# Antibody mutations against a dioxygenase beta subunit

The target is the beta subunit of an aromatic-ring-hydroxylating dioxygenase from Pseudomonadota.

Target sequence: MQMIDQDLHSLLLHHAVDRFNAAYAATLDDRRFNEWPECFVEDARYKVQARENFDRGLPLALLALESQGMLRDRIYGTSQTIYHGPYYTRHVVSPARITHAGEGTADDPIRAEANYAVFRTKPGSVSEVYQVGRYIDAFVNTDNGLKLQSRTCVYDSEMVLNSLIYPV

Starting antibody Fv, numbered sequentially along each chain: VH: QITLKESGPTLVKPTQTLTLTCTFSGFTFVFLKLRDSWIRQPPGKALEWLASISQFGRETYNPSLKSRLTVTKDTSKNQVVLTMTNMDPVDTATYYCARAILNMLLYWGQGTLVTVSS VL: DIQMTQSPSSLSTSVGDRVTITCRASQDIRDYVAWYQQKPGKAPKLLIYDASYLHSGVASRFSGSGSGTDFTFTISSLQPEDVATYFCQQTYTDVLTFGQGTKLEIK

Predicted starting complex, target first:
């Protein structure tokens, strides 16, 4: 009985994180960018960082946003610039792995990882890889379900892109 | 394993206020969107959700009954309390407390029959 | 409020028969449906969550399917211990609503 309850906890937690990742991906791929900051708590952190810098503990990141307000500012800037191209994106996100089954509080978040691949397709062109990496996440429970306290996107490319137009 | 037990009066007169207490013993390992809930079932009829209180203290009420209901939580006693005002014979039912995880009612008390009559 | 319309209201069938119960939501609720079994004098017991996932410890003859507005609960081969009332519940909103129930009996 007690072992069955622990198995249920693991199953429901894993299920909730996977459903979050699916909704997150759909939000971005459907260009509902105004909803993207709502995936995060107010003091959340979002970082896109090259694997080598992450592995070495170095602070250099392609993008680092330190609040929901900065996420909103980023989306506003993106929607107002000429870098916003007429192409599609598609996230493919692996099943999540729960690395720490915390209580989902700010001090004891649920920690998870998942692999991601984001593809882009310009009209008339074949689909191409935009970015491949892994999410390293901290989640908190809210009355509106799981929200990100942090998402670190560790990408595998050795090249540094100056124009990350879309969030990953 | 968590267990839930309803307690309170089994007979109430019309117009009186019903107060029911749900006492939790043990705990659950699942903390995802946890809401402690009250549900009633008149004899031979459908289940009706009354109220819930979340792990963060947010109260939710059945809109058709909201003016008559108050749900509160005493974490020091592991209790959730339902108050329902202006009782009427149509409110005769078995009252259950239950713990919802992701809005699924996973853990139920045994229920207590409350009869409203003169 | 999301209304859950369940049919049939009662069903009498034989041991070994396939039982099908349906539930329709008044709006798209994706797969946010749970199914419960309630035996006389007992509290309900969760069988199926998220339309199709079998709760831990529930027999494999029980199953669920559907998405959007139309949902189906199935017992593949009715057993004597399955005599109960069954009902659906939407889990989509915080205002929880239930189907009216289906009383299942054996001929």
């Amino acid at each position: 009985m007690q072992m069955i309850d622990q198995d249920l906890h693991s199953l429901l937690l894993h299920h909730a994180v996977d459903r979050f990742n699916a909704a997150y991906a759909a939000t971005l791929d459907d260009r509902r960018f105004n909803e993207w900051p709502e995936c995060f708590v107010e003091d959340a952190r979002y970082k896109v960082q090259a694997r080598e810098n992450f592995d070495r503990g170095l602070p250099l990141a392609l993008l680092a946003l330190e609040s929901q307000g900065m996420l909103r500012d980023r989306i506003y800037g993106t929607s107002q610039t000429i870098y916003h191209g007429p192409y599609y994106t598609r996230h493919v996100v692996s099943p999540a792995r729960i690395t720490h089954a915390g209580e989902g509080t700010a001090d004891d978040p649920i920690r998870a990882e998942a692999n991601y691949a984001v593809f882009r397709t310009k009209p008339g062109s074949v689909s191409e890889v935009y970015q491949v990496g892994r999410y390293i996440d901290a989640f908190v429970n809210t009355d509106n379900g799981l929200k990100l306290q942090s998402r670190t996107c560790v990408y595998d490319s050795e090249m540094v892109l100056n124009s990350l137009i879309y969030p990953v | 394993q968590i267990t839930l037990k309803e307690s309170g009066p089994t007979l109430v007169k019309p117009t009186q206020t019903l107060t029911l207490t749900c006492t939790f013993s043990g705990f659950t390992f699942v903390f995802l969107k946890l809401r402690d809930s009250w549900i009633r079932q008149p004899p031979g009829k459908a289940l009706e959700w009354l109220a819930s209180i979340s792990q963060f203290g947010r109260e939710t009420y059945n809109p058709s009954l909201k003016s008559r209901l108050t749900v509160t939580k005493d974490t020091s006693k592991n209790q959730v309390v339902l108050t329902m005002t202006n009782m009427d014979p149509v409110d005769t039912a078995t009252y259950y407390c239950a713990r919802a995880i992701l809005n699924m009612l996973l853990y139920w008390g045994q229920g207590t029959l409350v009869t409203v009559s003169s | 409020d999301i209304q859950m319309t369940q049919s049939p209201s009662s069903l009498s069938t034989s041991v070994g028969d396939r039982v099908t119960i349906t539930c329709r939501a008044s709006q798209d609720i994706r797969d946010y449906v749970a199914w419960y079994q309630q035996k006389p004098g007992k509290a309900p017991k969760l069988l199926i969550y998220d339309a199709s996932y079998l709760h831990s410890g529930v027999a494999s003859r029980f199953s669920g399917s559907g998405s959007g507005t139309d949902f189906t609960f199935t017992i593949s081969s009715l057993q004597p211990e399955d005599v109960a009332t069954y009902f659906c519940q939407q889990t989509y909103t915080d205002v929880l609503t239930f189907g009216q129930g289906t009383k299942l009996e054996i001929k």

All structures and binding effects here are computed rather than measured.

## The heavy-chain and light-chain CDR1 loops and CDR-H2

The first mutation, heavy-chain p.Phe31Lys, replaces a CDR-H1 ring that rests against target Glu103. Taken alone, this mutant is predicted to bind more tightly than the starting design, and it becomes the incumbent. Lys31 forms a salt bridge with Glu103, and the backbones of heavy-chain Lys31 and Lys33 hydrogen-bond to target Asn141. Removing the bulky ring may let the loop settle against the target.

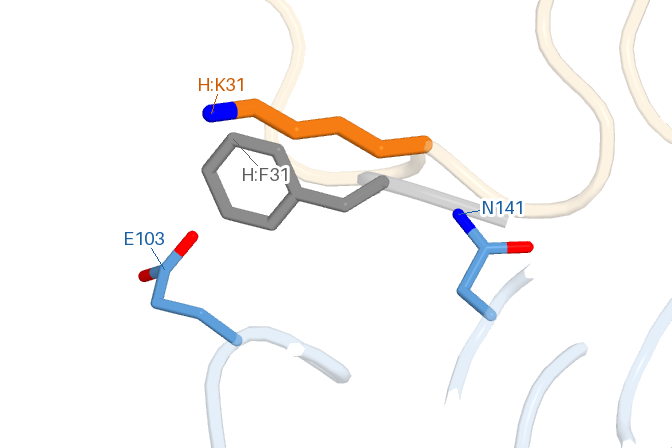
Heavy-chain p.Phe31Lys, with the old side chain in gray, the new one in orange, and target Glu103 and Asn141 in blue. These views use one predicted model apiece and draw its polar contacts as dashes; the text goes by what most predictions agree on, which may be fewer bonds.

Light-chain p.Tyr32Lys changes a CDR-L1 residue lying against target Arg19. Against the target, this form is expected to perform on a par with the incumbent, which stays. Lys32 brings a positive charge near Arg19, but its flexibility may soften the repulsion.

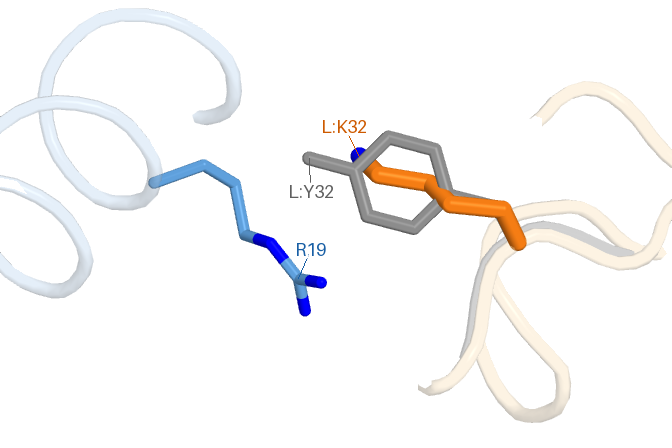
Light-chain p.Tyr32Lys beside target Arg19.

Heavy-chain p.Arg58Lys alters a CDR-H2 residue that touches target Asp143 and forms a salt bridge with it. Following this mutation, predicted binding is about the same, and the incumbent stays. Lys58 still touches Asp143 without the bridge, suggesting that this charge pair adds little.

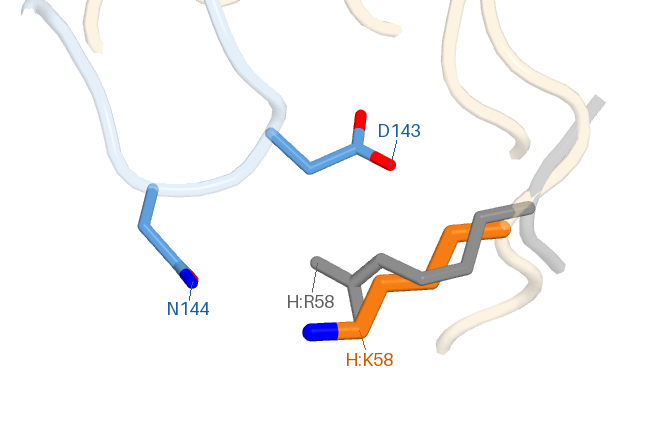
Heavy-chain p.Arg58Lys with target Asp143 and Asn144.

Heavy-chain p.Lys31Arg + light-chain p.Asp31Pro replaces the salt-bridge partners of target Glu103 and Arg19, respectively. In silico, affinity is level with the incumbent's, and neither mutation is kept. Arg31 retains the backbone hydrogen bond to target Asn141, while Pro31 makes no lasting contact. Both bridges disappear, so neither seems essential.

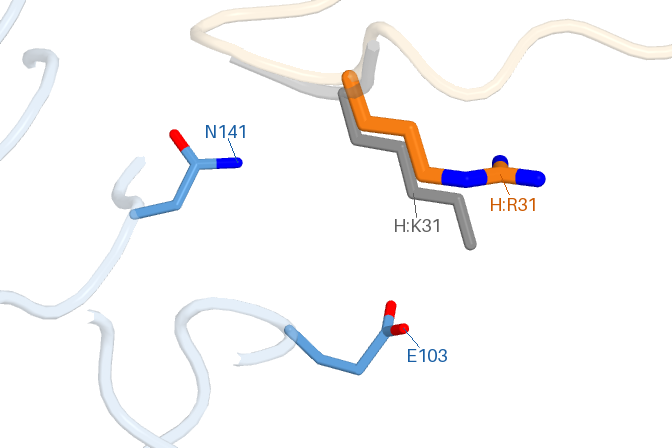
Heavy-chain p.Lys31Arg with target Glu103 and Asn141.

Light-chain p.Asp31Gln removes a charge paired with target Arg19. On its own, it is predicted to give binding as tight as the incumbent's, and is not adopted. Gln31 only grazes Arg19, again suggesting a dispensable bridge.

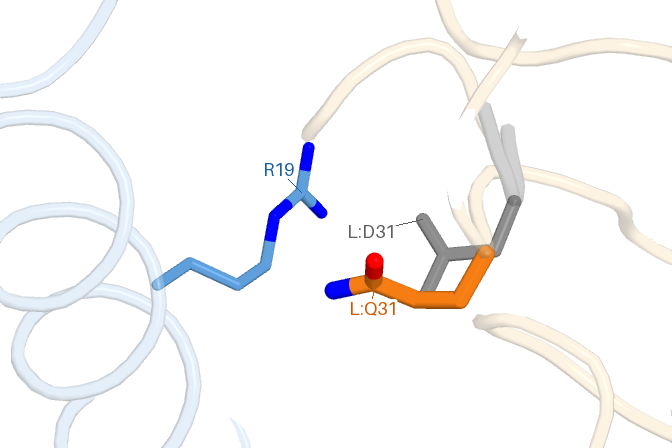
Light-chain p.Asp31Gln beside target Arg19.

Heavy-chain p.Arg35Leu + light-chain p.Leu96Phe changes a CDR-H1 arginine that hydrogen-bonds to the backbone of target Asp143 and a CDR-L3 leucine with no persistent target contact. Against the target, this form is predicted to perform better, and both mutations enter the incumbent. Neither new residue steadily touches the target, but heavy-chain Lys33 takes over the bond to Asp143, and heavy-chain Lys31 reaches target Ala101. The benefit may be indirect, through loop support, and cannot be assigned to either mutation.

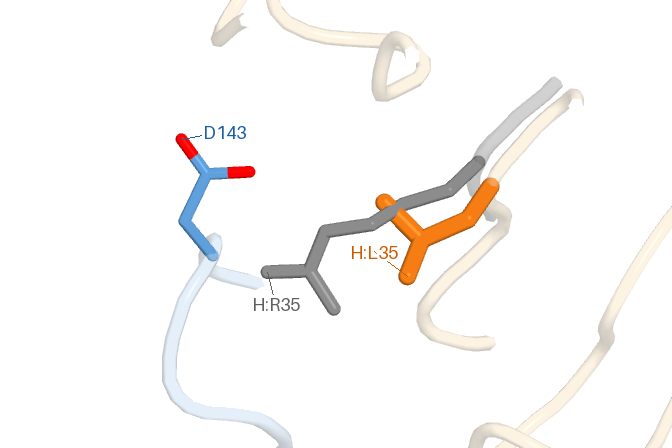
Heavy-chain p.Arg35Leu with target Asp143.

## CDR-H3 and the CDR2 regions

Heavy-chain p.Leu102Phe enlarges a CDR-H3 residue that sits against target Ala16. Following this mutation, the target is expected to be bound far more weakly, so the leucine stays. Phe102 touches target Leu12 as well as Ala16, but heavy-chain Phe29 loses its backbone hydrogen bond to target His9. The ring may be too large to fit against this helix without shifting the antibody.

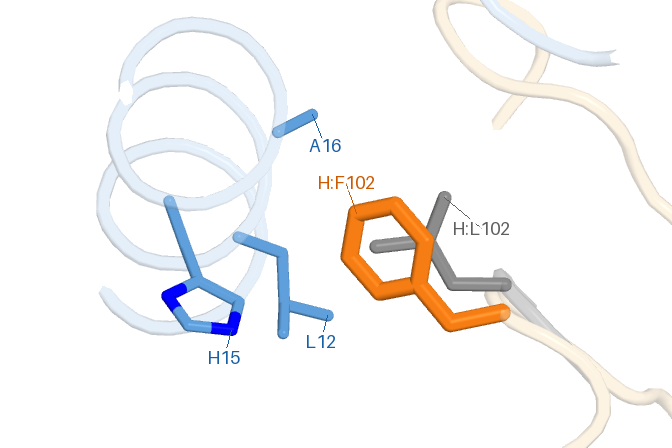
Heavy-chain p.Leu102Phe with target Leu12, His15 and Ala16.

Heavy-chain p.Leu102Val + light-chain p.Asp50Ser shortens that same leucine and replaces a CDR-L2 aspartate that hydrogen-bonds to target His15 and pairs with Arg19. Computed affinity declines relative to the incumbent, and the pair is dropped. Val102 no longer reaches target Ala16, while Ser50 hydrogen-bonds to His15 and Arg19 but cannot form a salt bridge. Either loss could be responsible.

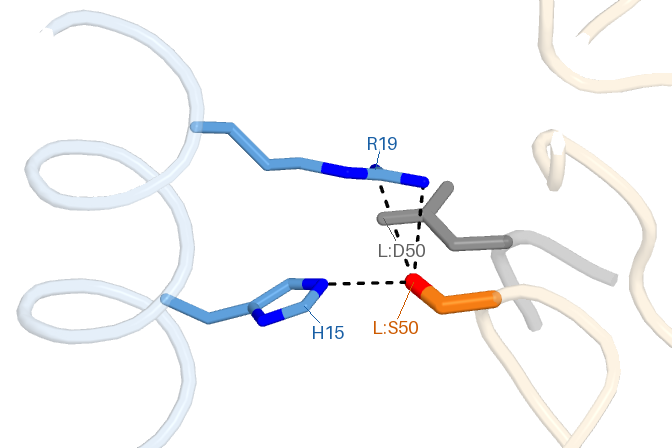
Light-chain p.Asp50Ser with target His15 and Arg19.

Heavy-chain p.Phe56Tyr + light-chain p.Tyr49Phe alters a CDR-H2 ring lying across target Asn141, Thr142 and Asp143, and a framework ring touching target Leu12 and His15. Taken together, these mutations are predicted to weaken binding greatly, and neither is kept. Tyr56 loses contact with Asn141 and Phe49 with Leu12, while the backbone bond from heavy-chain Phe29 to target His9 also disappears. Adding one hydroxyl or removing the other may disturb the fit, but their effects cannot be separated.

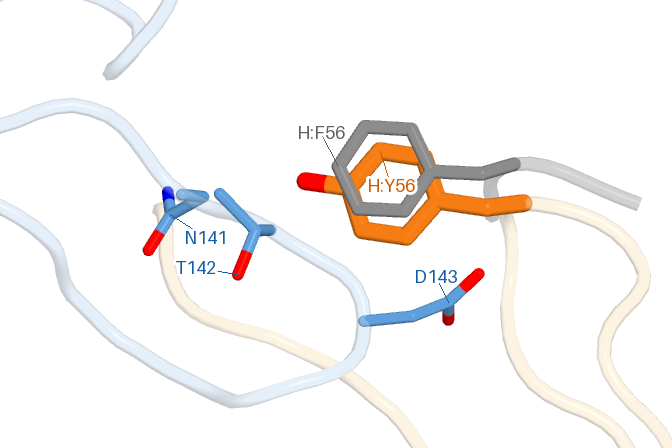
Heavy-chain p.Phe56Tyr with target Asn141, Thr142 and Asp143.

## Heavy-chain contacts with the target's helix and loops

Heavy-chain p.Lys31Pro replaces a lysine that now touches target Leu13 and Ala101 and hydrogen-bonds to Ala101 and Asn141. In silico, affinity improves, and this mutant becomes the incumbent. Pro31 nestles against target Leu13, Glu103 and Ile110, while the backbones of heavy-chain Ile2 and Thr28 gain hydrogen bonds to target Asp5 and His9, respectively. A compact, nonpolar ring probably suits this partly hydrophobic patch, and it may also stiffen CDR-H1.

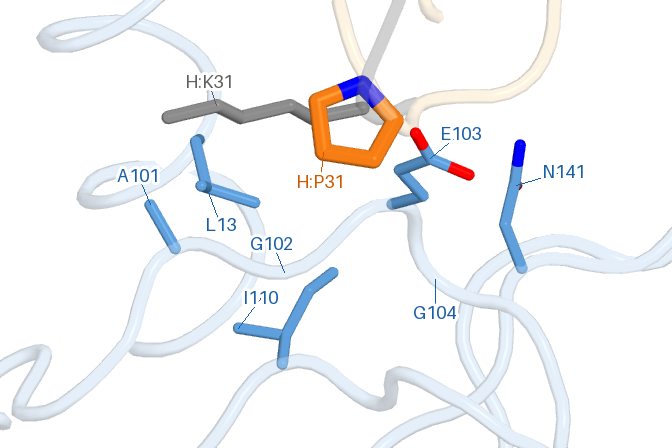
Heavy-chain p.Lys31Pro with target Leu13, Ala101, Glu103, Ile110 and Asn141.

Heavy-chain p.Leu106Ile reshapes a CDR-H3 side chain that only brushes target Leu12. Taken alone, this mutant is expected to bind as tightly as the incumbent, which stays. Ile106 lightly touches target Leu8 and Leu12, and its similar size and hydrophobicity probably make it an even trade.

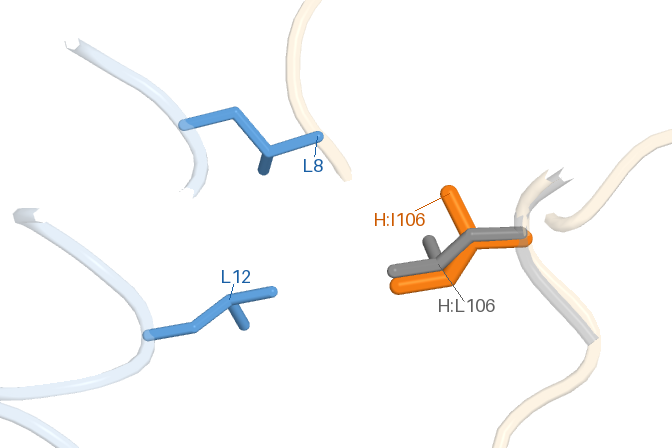
Heavy-chain p.Leu106Ile with target Leu8 and Leu12.

Heavy-chain p.Leu32Phe changes a CDR-H1 residue lodged among target Leu12, Leu13 and Leu146, with its backbone hydrogen-bonded to Asn141. Against the target, this form performs far worse in the prediction and is discarded. Phe32 contacts target His9, Leu12 and Leu13 but loses Leu146 and Asn141, and heavy-chain Thr28 loses its bond to His9. The site appears to select for shape as well as hydrophobicity.

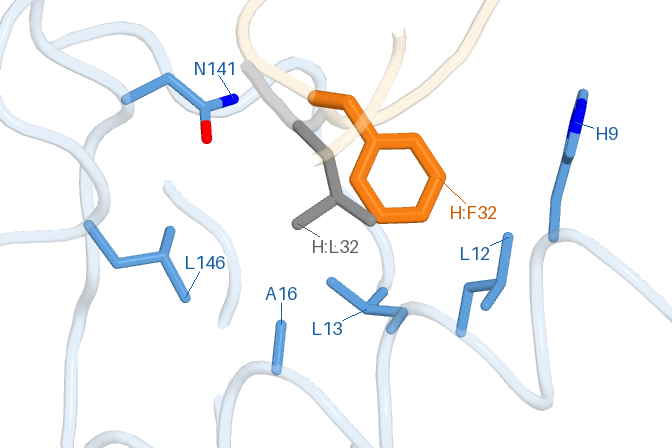
Heavy-chain p.Leu32Phe with target His9, Leu12, Leu13, Asn141 and Leu146.

Heavy-chain p.Phe56Asn replaces the ring covering target Asn141 through Asp143 with a small amide. Following this mutation, predicted binding is far weaker, and the phenylalanine stays. Asn56 finds no stable contact, and heavy-chain Thr28 and Pro31 also lose interactions. Although this target loop is polar, it seems to need a broad surface to rest on.

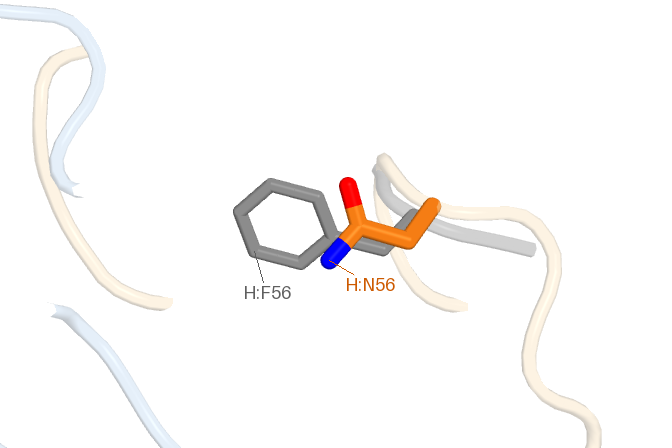
Heavy-chain p.Phe56Asn, with the old binder laid onto the new pose.

## The edges of the helical site

Light-chain p.Tyr32Glu puts a negative charge where the tyrosine now only skims target Arg19. Modelled affinity is on a par with that of the incumbent, which is retained. Glu32 likewise makes only glancing contact with Arg19. Since either charge is tolerated, this position probably contributes little.

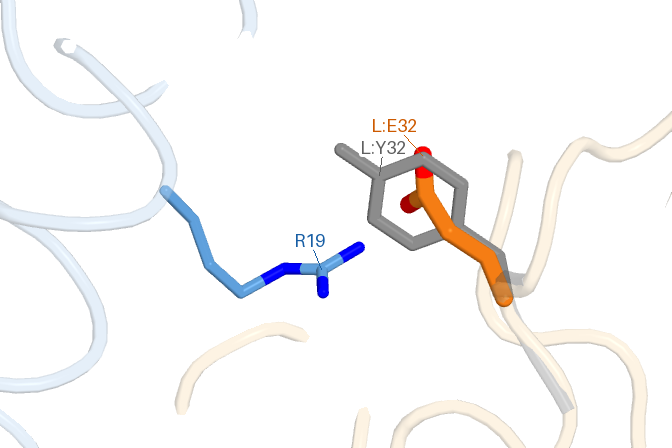
Light-chain p.Tyr32Glu beside target Arg19.

Heavy-chain p.Leu106Asp introduces a carboxylate where the leucine grazes target Leu12. By itself, this mutation is predicted to weaken binding, and it is not kept. Asp106 sits loosely beside target Leu8 and Leu12, while heavy-chain Ile101 loses contact with target His9 and heavy-chain Tyr107 loses its hydrogen bond to target Asp5. Unlike isoleucine, a charged residue may be costly near these leucines and unsettle CDR-H3.

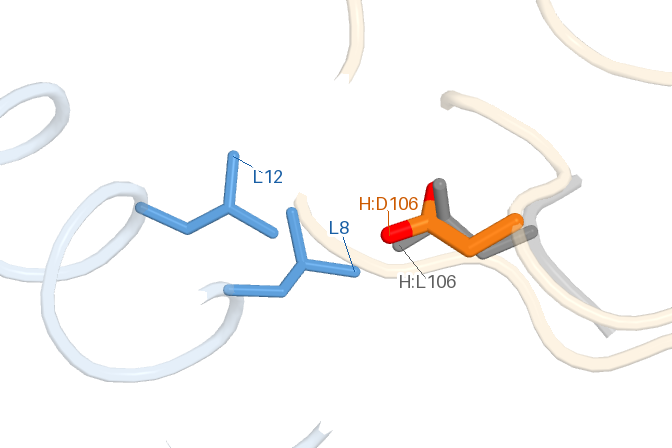
Heavy-chain p.Leu106Asp with target Leu8 and Leu12.

Light-chain p.Asp31Tyr exchanges a salt-bridge partner of target Arg19 for an aromatic residue. Against the target, this form is predicted to match the incumbent, which stays. Tyr31 hardly reaches Arg19. As with proline and glutamine here, the lost bridge seems to matter little, perhaps because light-chain Asp50 also pairs with that arginine.

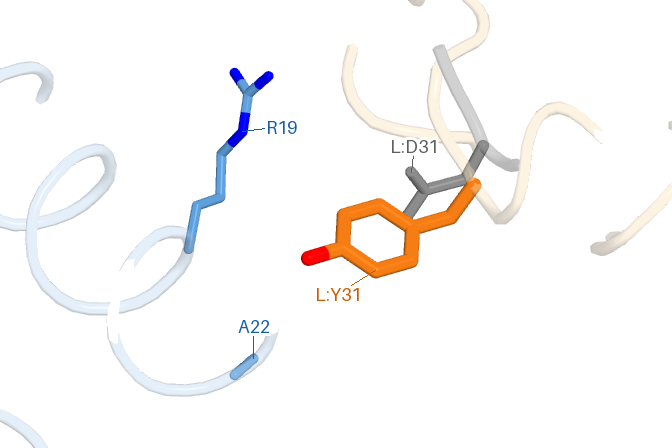
Light-chain p.Asp31Tyr with target Arg19 and Ala22.

## The whole interface

The best design overall carries heavy-chain p.Phe31Pro + heavy-chain p.Arg35Leu + light-chain p.Leu96Phe. It is predicted to bind far better than the starting design, and its interface is modelled with confidence.

Final sequence: VH: QITLKESGPTLVKPTQTLTLTCTFSGFTFVPLKLLDSWIRQPPGKALEWLASISQFGRETYNPSLKSRLTVTKDTSKNQVVLTMTNMDPVDTATYYCARAILNMLLYWGQGTLVTVSS VL: DIQMTQSPSSLSTSVGDRVTITCRASQDIRDYVAWYQQKPGKAPKLLIYDASYLHSGVASRFSGSGSGTDFTFTISSLQPEDVATYFCQQTYTDVFTFGQGTKLEIK

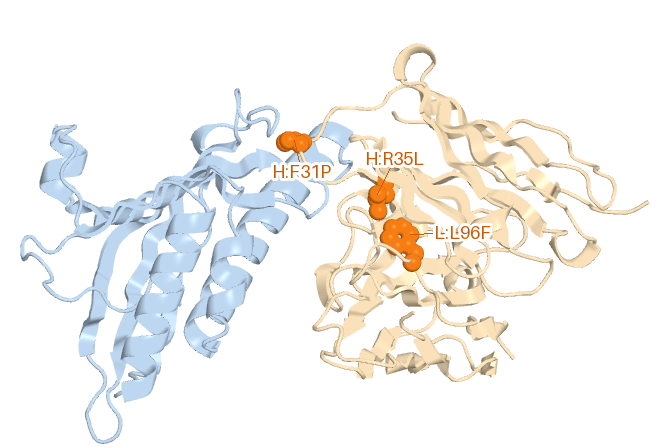
The final complex, with the target in pale blue, the binder in pale orange, and side chains that differ from the start as orange spheres.

The predictions favor a binder that holds both the target helix from Asp5 to Arg19 and the target segment from Asn141 to Leu146. On the heavy chain, they favor a compact proline at 31, leucine at 32 among the target's leucines, phenylalanine at 56 over target Asn141 through Asp143, leucine at 102 against target Ala16, and an aliphatic residue at 106. Heavy-chain Leu35 and light-chain Phe96 are favored as a pair.

Light-chain Tyr49 and Asp50, beside target His15, appear worth preserving, although each is changed only alongside another mutation. Light-chain positions 31 and 32 tolerate varied chemistry, and heavy-chain 58 accepts arginine or lysine. The heavy-chain changes that the predictions disfavor are a bulky ring at 32 or 102, a small polar residue at 56 and a negative charge at 106. Overall, they reward closely fitting nonpolar side chains and backbone hydrogen bonds more than peripheral salt bridges.